# Fitting an antibody to a charged and greasy site on a Bacillus protein

How can one binder satisfy both charged and oily side chains? This site on the Bacillus group-specific protein, possibly a single domain of it, mixes the two along its helices, with a largely nonpolar strand surface nearby. Charges need partners when they lose water, while hydrocarbon needs a close-fitting cover.

Target sequence: MKVLEKKIKKMMMDLKYLMNHGEVDMDIADVRYQKMLFVALEATGKDYTLHLHEQDKSFLSVSLV

Starting antibody Fv: VH: QVQLVQSGAEVKKPGSSVKVSCKASGGTFSDFDPSWVRQAPGQGLEWMGWILSEEGVTNYAQKFQGRVIITADESSNTAYMELNSLKSEDTAVYYCAKEGSYVTSSGYIEYYMGFDIWGQGTMVTVSS VL: DIVLTQTPLSLPVSLGDQASISCRSSQSLLQSNGITYLHWYLQKPGQSPKLLIYKVSNRFSGVPDRFSGSGSGTDFTLKISRVEAEDLGVYFCSQSFTILKTTFGAGTKLELK

Computed backbone of the complex, before any changes:
């Protein structure tokens, strides 16, 4: 349960950061985490776009529209 | 090597519900996050939804939203798909399927999103 | 929803023929993460689907090298260089562009003339 709790806390932090700053970065290879976060983000009803991080291609950037 | 074993065939009346199980067994299995896919007789494949079993997070195709419930018992490596308010057009073979993954050279797990392991299918017949 | 259009719907062949099956997407499948989640399956009568090709061009374990996948953007092709009897059945393409949802093409039946 500690691993799941840490993952949920990370997701909530990333969502909060996204709402406050309009953009957040995440590991491009972590598809399971992306699924979890995008389900939560779609529930907010906000539009967003995805793009490769400009300086580090190992990251996926999510931007609010 | 992982195998997905589904519950047996069912005959149901319109308006009732069905709950199909899918148990992962054999080999080493780190996560079990199946999708459910159905196929009406003589028709194509229709994705219904998936579950992230540890987190309990689900996502459903819009066609089934409100009628399908996907659940999982991670301790037993078993997932369930319940379809409510059955109609004759719900007559189909229901499959569970697992996405494939591999460990990258940097140690991350990457999903290639293809269904590399499928259950044997469960025929659900809805007739009055 | 992203629609996958397969052509032809039926492909009659003789054993030993080359076969080519098209899958066209209603929008580009090039994900901004650089990955295209376009896959191919074969379903033989009375069997579950089996994965053949994942991420456009990668053969799944145990799939003979007579199967090849290619394409990008909206246009994808599965080729069988020399059809064998065990290759007969229905071929489906699938996509998971948003990673949240999967859709399938309607299928292409590879059958003997």
């Amino acid at each position: 349960m500690k691993v799941l709790e840490k993952k949920i806390k990370k997701m909530m932090m990333d969502l909060k950061y996204l709402m406050n700053h309009g953009e957040v970065d995440m590991d491009i290879a972590d598809v399971r985490y992306q699924k979890m976060l995008f389900v939560a983000l779609e529930a907010t009803g906000k539009d967003y776009t995805l793009h490769l991080h400009e300086q580090d291609k190992s990251f996926l950037s999510v931007s609010l529209v | 090597q992982v195998q997905l074993v589904q519950s047996g065939a069912e005959v149901k009346k319109p308006g009732s519900s069905v709950k199909v199980s899918c148990k992962a067994s054999g080999g080493t299995f780190s996560d079990f996050d199946p999708s459910w896919v159905r196929q009406a007789p003589g028709q194509g494949l229709e994705w219904m939804g998936w579950i992230l079993s540890e987190e309990g997070v689900t996502n459903y195709a819009q066609k089934f939203q409100g009628r399908v419930i996907i659940t999982a018992d991670e301790s037993s490596n078993t997932a369930y798909m319940e379809l409510n308010s059955l109609k004759s057009e719900d007559t189909a073979v229901y499959y569970c399927a697992k996405e494939g993954s591999y460990v990258t050279s940097s140690g991350y797990i990457e999903y290639y999103m293809g269904f590399d392991i499928w259950g044997q299918g469960t025929m659900v017949t809805v007739s009055s | 929803d992203i629609v996958l259009t397969q052509t032809p719907l039926s492909l009659p062949v003789s054993l030993g023929d080359q076969a080519s099956i098209s899958c066209r997407s209603s929008q580009s499948l090039l994900q901004s993460n650089g990955i295209t989640y376009l896959h191919w399956y074969l379903q033989k009568p009375g069997q579950s689907p089996k994965l053949l090709i994942y991420k456009v061009s990668n053969r799944f374990s145990g799939v003979p090298d007579r199967f090849s996948g290619s394409g990008s953007g909206t246009d994808f092709t599965l080729k069988i260089s020399r059809v064998e009897a065990e290759d007969l059945g229905v071929y489906f393409c699938s996509q998971s562009f948003t990673i949240l949802k999967t859709t399938f093409g309607a299928g292409t039946k590879l059958e003997l003339k």

All structures and binding outcomes here are computed, not measured. Numbering is sequential along each chain. Antibody residues carry VH or VL; unlabelled residues belong to the target.

Initially, VH Asp31, Asp33 and Glu55 form salt bridges with Arg32. VH Glu55 also pairs with Lys7, and VH Glu99 with Lys35. VH Trp50 and Leu52 and VL Ile99 and Leu100 cover helical surface, while VL Ser32 meets His51 on a strand. Each candidate is built on, and compared with, the running best.

## VH E110Y/Y111L

Would VH E110Y/Y111L make the binder better?

Prediction: Probably not; it looks worse. In CDR-H3, VH position 110 has no lasting contact as either residue, and VH Leu111 touches Val31 as the tyrosine does. The contacts leave the decline unexplained.

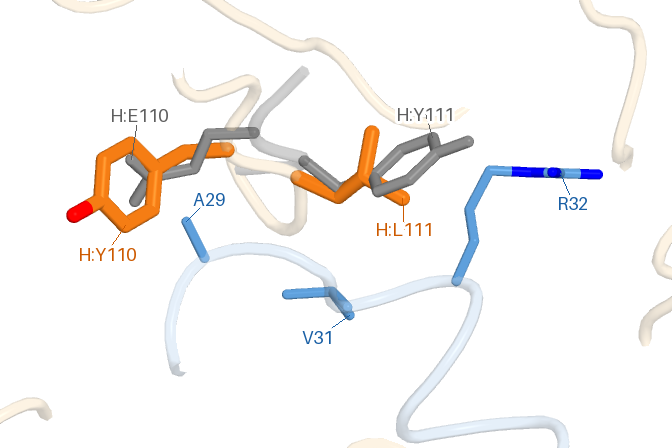
VH E110Y/Y111L near Ala29, Val31 and Arg32, with old side chains gray, new ones orange and target residues blue. Only one of the repeated predictions is pictured each time, with dashes for its possible hydrogen bonds; a bond that most other predictions lack is treated as absent in the text.

## VL S32E/L100T

Is VL S32E/L100T expected to keep, gain or lose binding?

Prediction: Likely to gain binding. In CDR-L1, VL Glu32 retains the His51 contact. In CDR-L3, VL Thr100 keeps the leucine's contacts with Phe38 and Glu42, trades Lys35 for Val39, and hydrogen-bonds to Glu42. Threonine's methyl and hydroxyl plausibly suit this mixed patch, though neither mutation is tested alone. VH Asp31 loses its salt bridge, but this candidate becomes the running best.

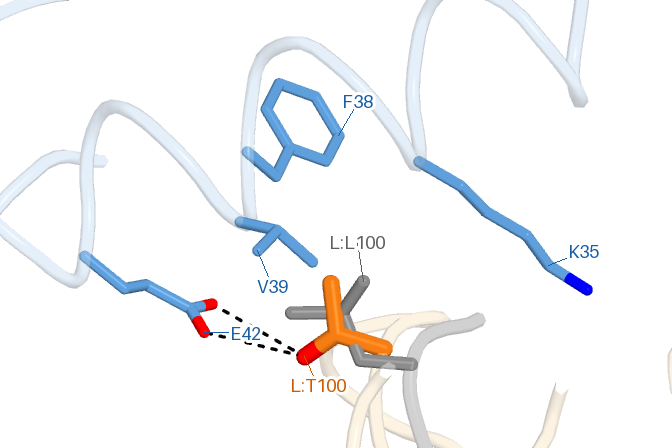
VL L100T with Lys35, Phe38, Val39 and Glu42.

## VH I109F/Y111N

Does VH I109F/Y111N strengthen, weaken or preserve binding?

Prediction: Weakens, by this estimate. In CDR-H3, VH Phe109 rests on Ala29, which the isoleucine only grazes. VH Asn111 keeps Val31 and hydrogen-bonds to the Ile28 backbone. However, VL Glu32 loses His51 and VL Ile99 loses Lys35, which may outweigh the gains.

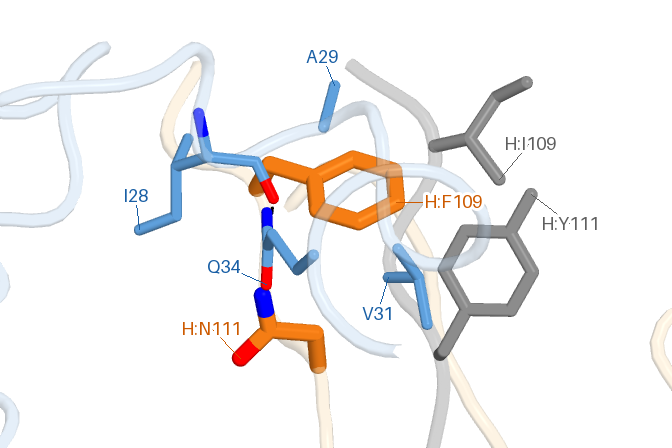
VH I109F/Y111N with Ile28, Ala29, Val31 and Gln34.

## VH D33S/E55L

Would VH D33S/E55L improve the binder?

Prediction: Probably not; it looks far worse. The complex cannot be modelled reliably. These mutations strip carboxylates from CDR-H1 and CDR-H2 that pair with Arg32 and, for VH Glu55, Lys7. Neither serine nor leucine can balance those positive charges, a likely cause.

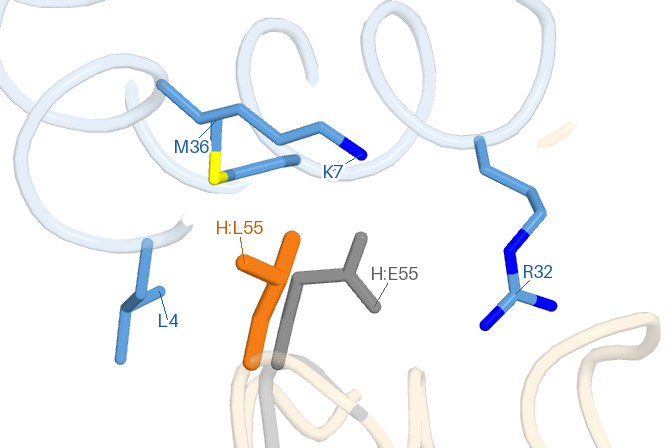
VH E55L with Leu4, Lys7, Arg32 and Met36.

## VH M113Y / VL E32Y

Should VH M113Y / VL E32Y keep, gain or lose binding?

Prediction: Likely to gain binding. In CDR-H3, VH Tyr113 keeps the methionine's Val31 contact and adds Lys35. VL Tyr32 extends beyond His51 to Leu50, Leu52 and Leu60, and the VH Asp31 salt bridge returns. Broad rings plausibly bury more hydrocarbon at both patches, though their shares cannot be separated. Both tyrosines join the running best.

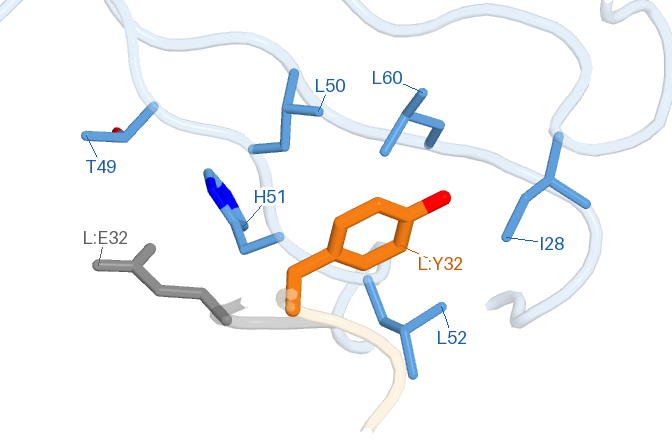
VL E32Y with Leu50, His51, Leu52 and Leu60.

## VH N59L / VL Y32I

What is the best estimate for binding with VH N59L / VL Y32I?

Prediction: It weakens greatly. No dependable binding arrangement emerges. In the running best, VH Asn59 of CDR-H2 touches Val39 and VL Tyr32 covers the strand leucines. Both replacements are greasy, so hydrophobicity alone seems insufficient.

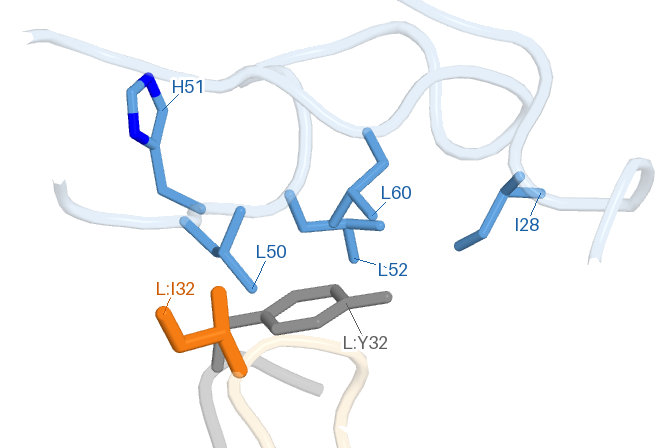
VL Y32I with Leu50, His51, Leu52 and Leu60.

## VH Y111F/Y113L

Would VH Y111F/Y113L make a better binder?

Prediction: Probably not; it looks worse. VH Phe111 leans on Val31, which VH Tyr111 now only brushes. VH Leu113, however, holds neither Val31 nor Lys35, suggesting that firmer contact nearby cannot make up for the lost ring.

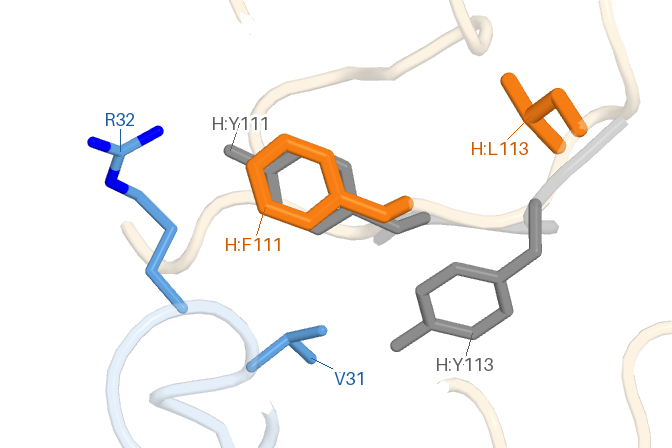
VH Y111F/Y113L with Val31 and Arg32, the old binder overlaid on the new pose.

## VH N59R / VL Y32F

Is VH N59R / VL Y32F likely to keep, gain or lose binding?

Prediction: Likely to lose much binding. Yet VH Arg59 keeps Val39 and adds a salt bridge to Glu42, and VL Phe32 preserves the tyrosine's strand contacts. VL Thr100 does lose Val39, but the contacts hardly explain so large a drop. Either the added arginine or the missing hydroxyl could matter.

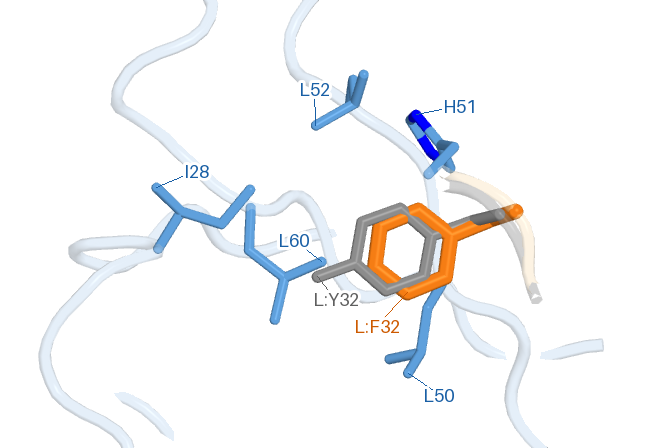
VL Y32F with Leu50, His51, Leu52 and Leu60.

## VL Q31L/I99E

Will VL Q31L/I99E strengthen, weaken or preserve binding?

Prediction: Weakens it sharply, by this estimate. VL Leu31 in CDR-L1 loses the glutamine's faint touch on Leu50. VL Glu99 in CDR-L3 keeps Lys35, without a salt bridge, and gives up Phe38. VH Tyr113 also loses Lys35. A carboxylate is probably a poor cover for a phenyl ring.

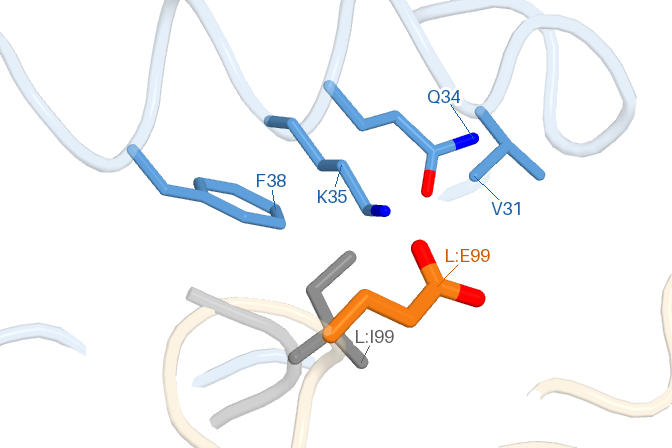
VL I99E with Val31, Gln34, Lys35 and Phe38.

## VH Y111T / VL Y32K

Would VH Y111T / VL Y32K be an improvement?

Prediction: Probably not; it looks much worse. VH Thr111 sits more firmly against Val31, but VL Lys32 abandons the strand patch and only skims Thr49. Uncovering the leucines may cost more than a new VH Glu54 salt bridge to Arg32 repays.

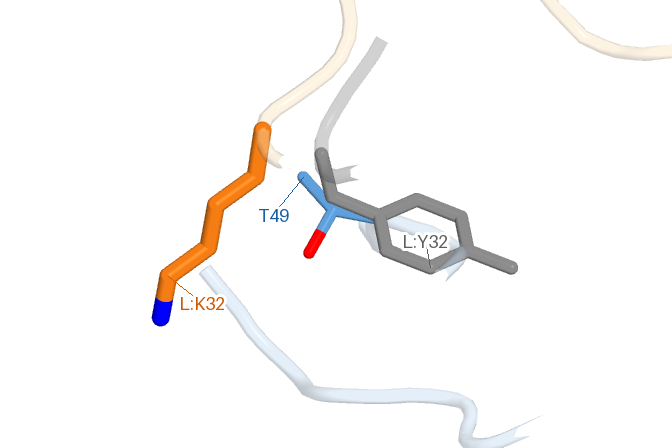
VL Y32K with Thr49, the old binder overlaid on the new pose.

## VH S53V / VL Y32M

Is binding kept, gained or lost with VH S53V / VL Y32M?

Prediction: Much is likely to be lost. VH Val53 in CDR-H2 drops the serine's marginal Arg32 contact. VL Met32 reaches Thr49 and His51 but none of the leucines. A flexible nonpolar chain apparently cannot stand in for a flat ring.

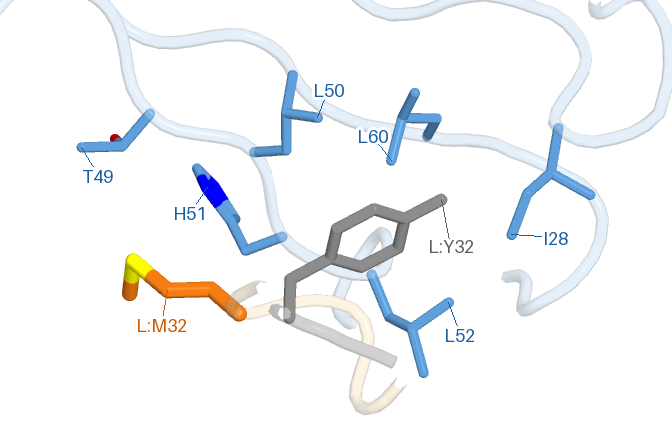
VL Y32M with Thr49, Leu50, His51, Leu52 and Leu60.

## VH Y113P / VL I99D

Does VH Y113P / VL I99D strengthen, weaken or preserve binding?

Prediction: Weakens it greatly, by this estimate. VH Pro113 loses Val31 and Lys35. VL Asp99 leaves Lys35 and Phe38 and merely grazes the like-charged Glu42. VL Thr100 also loses its snug fit with Val39 and Glu42, suggesting a wider loosening along the helix.

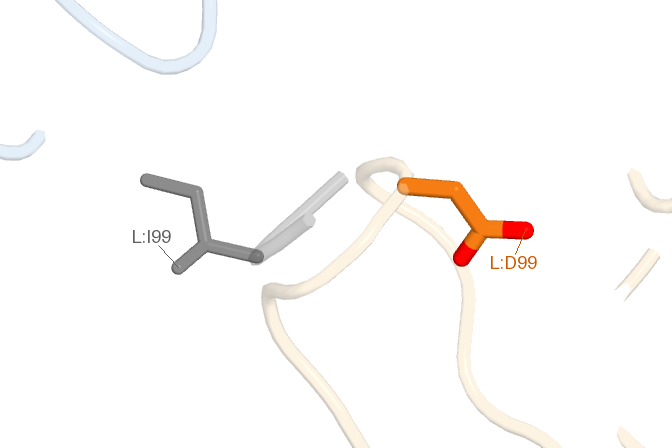
VL I99D, the old binder overlaid on the new pose, with no target residue near enough to draw.

## VH Y113F / VL I99T

Would the binder benefit from VH Y113F / VL I99T?

Prediction: Probably not; it looks worse. Despite its ring, VH Phe113 holds neither Val31 nor Lys35, hinting that the tyrosine hydroxyl helps seat it. The smaller VL Thr99 keeps Lys35 but misses Phe38. Either loss could be responsible.

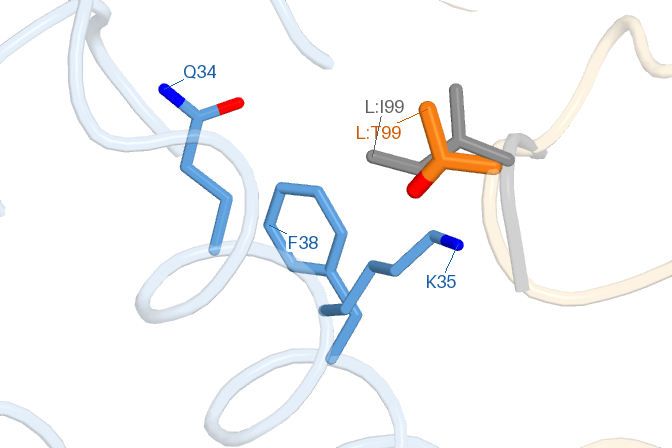
VL I99T with Gln34, Lys35 and Phe38.

## VH Y113K / VL Y32R

Should VH Y113K / VL Y32R keep, gain or lose binding?

Prediction: Likely to lose heavily. VH Lys113 retains Val31 but not Lys35, while VL Arg32 retains only His51. The VH Asp31 salt bridge also disappears. Added positive charge probably suits neither the basic helix nor the leucine patch.

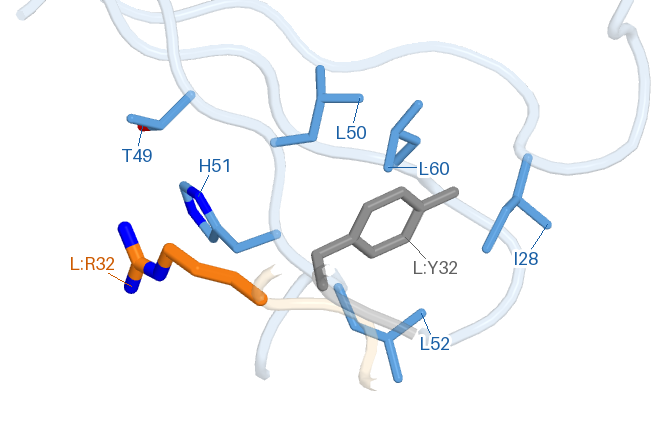
VL Y32R with Thr49, Leu50, His51, Leu52 and Leu60.

## VH W50R / VL Y32H

How is binding estimated to change with VH W50R / VL Y32H?

Prediction: It weakens sharply. The model finds no trustworthy placement. VH Trp50 in CDR-H2 covers Lys35 and Val39, where arginine could bring repulsion, and VL His32 offers the leucines a smaller, more polar ring. Both explanations remain conjecture.

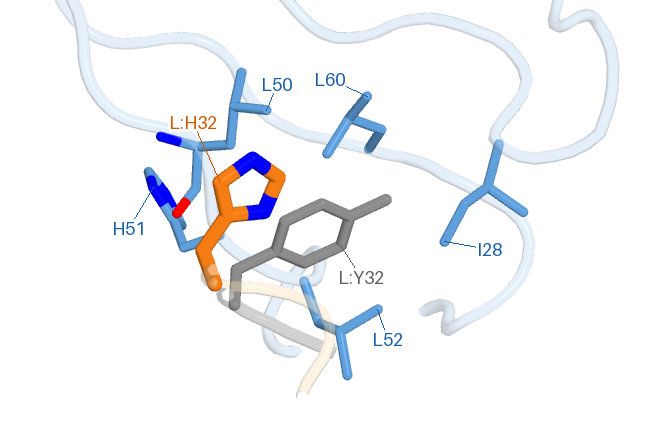
VL Y32H overlaid on the earlier design's pose, with Leu50, His51, Leu52 and Leu60.

## VH Y113T / VL Y32R

Would VH Y113T / VL Y32R make the binder better?

Prediction: Probably not; it looks far worse. VH Thr113 loses Val31 and Lys35, so a hydroxyl alone seems inadequate. VL Arg32 touches His51 and forms a backbone-to-backbone hydrogen bond with Leu50, but its side chain leaves the leucines uncovered.

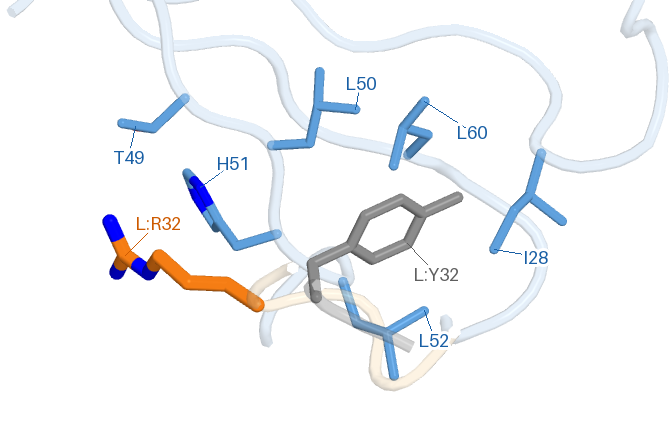
VL Y32R with Thr49, Leu50, His51, Leu52 and Leu60.

## VH L52N / VL Y32R

Is VH L52N / VL Y32R expected to keep, gain or lose binding?

Prediction: Likely to lose a great deal. The modelled complex is too uncertain to read. VH Leu52 in CDR-H2 lies against Arg32 and Lys35, whose hydrocarbon stems may suit asparagine poorly. Since VL Arg32 also appears in other much weaker predictions, the blame cannot be assigned.

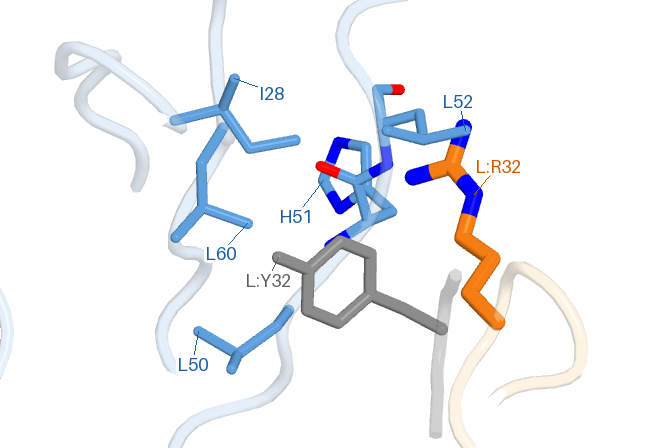
VL Y32R overlaid on the earlier design's pose, with Leu50, His51, Leu52 and Leu60.

## VH D31I / VL Y32E

Will VH D31I / VL Y32E strengthen, weaken or preserve binding?

Prediction: Weakens it greatly, by this estimate. VH Ile31 in CDR-H1 still touches Arg32 but cannot form a salt bridge. VL Glu32 contacts only Thr49. An earlier candidate improves despite losing that bridge, so the vacated strand patch is the likelier cause.

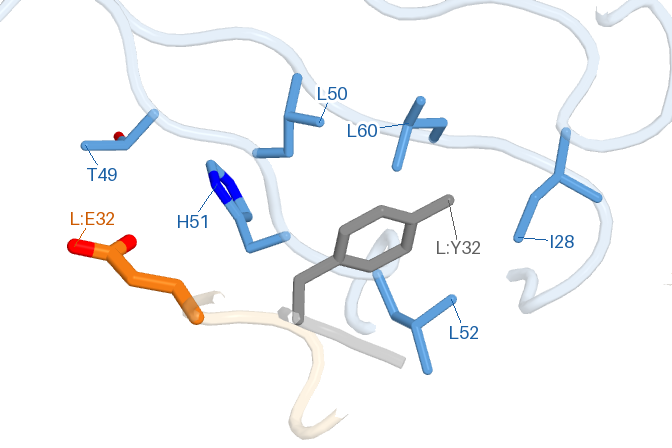
VL Y32E with Thr49, Leu50, His51, Leu52 and Leu60.

## What this target wants from a binder

The best design overall carries VH M113Y and VL S32Y/L100T. It is predicted to bind far better than the start, with a confidently modelled interface.

Final sequence: VH: QVQLVQSGAEVKKPGSSVKVSCKASGGTFSDFDPSWVRQAPGQGLEWMGWILSEEGVTNYAQKFQGRVIITADESSNTAYMELNSLKSEDTAVYYCAKEGSYVTSSGYIEYYYGFDIWGQGTMVTVSS VL: DIVLTQTPLSLPVSLGDQASISCRSSQSLLQYNGITYLHWYLQKPGQSPKLLIYKVSNRFSGVPDRFSGSGSGTDFTLKISRVEAEDLGVYFCSQSFTITKTTFGAGTKLELK

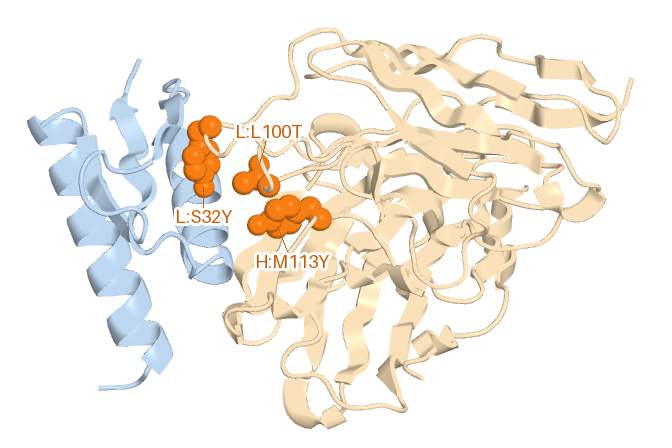
The final complex, with the target pale blue, the binder pale orange and side chains that differ from the start as orange spheres.

The predictions favor carboxylates facing the basic residues: VH Asp31, Asp33 and Glu55 around Arg32, VH Glu55 also at Lys7, and VH Glu99 at Lys35. Beside them, VH Trp50 and Leu52 supply nonpolar cover for the helix.

They favor tyrosine at VL 32, across Leu50, His51, Leu52 and Leu60, and at VH 113, against Val31 and Lys35. Phe38 appears to want a hydrophobic partner such as VL Ile99, and Glu42 a small hydrogen-bond donor such as VL Thr100. Because the mutations come in pairs, these individual preferences remain inferences.

The predictions discourage stripping the acidic cluster, putting acids at VL 99, adding positive charge near Lys35, or replacing either tyrosine, even with phenylalanine. An extra salt bridge or hydrogen bond appears to be worth little if the nonpolar patches lose their cover.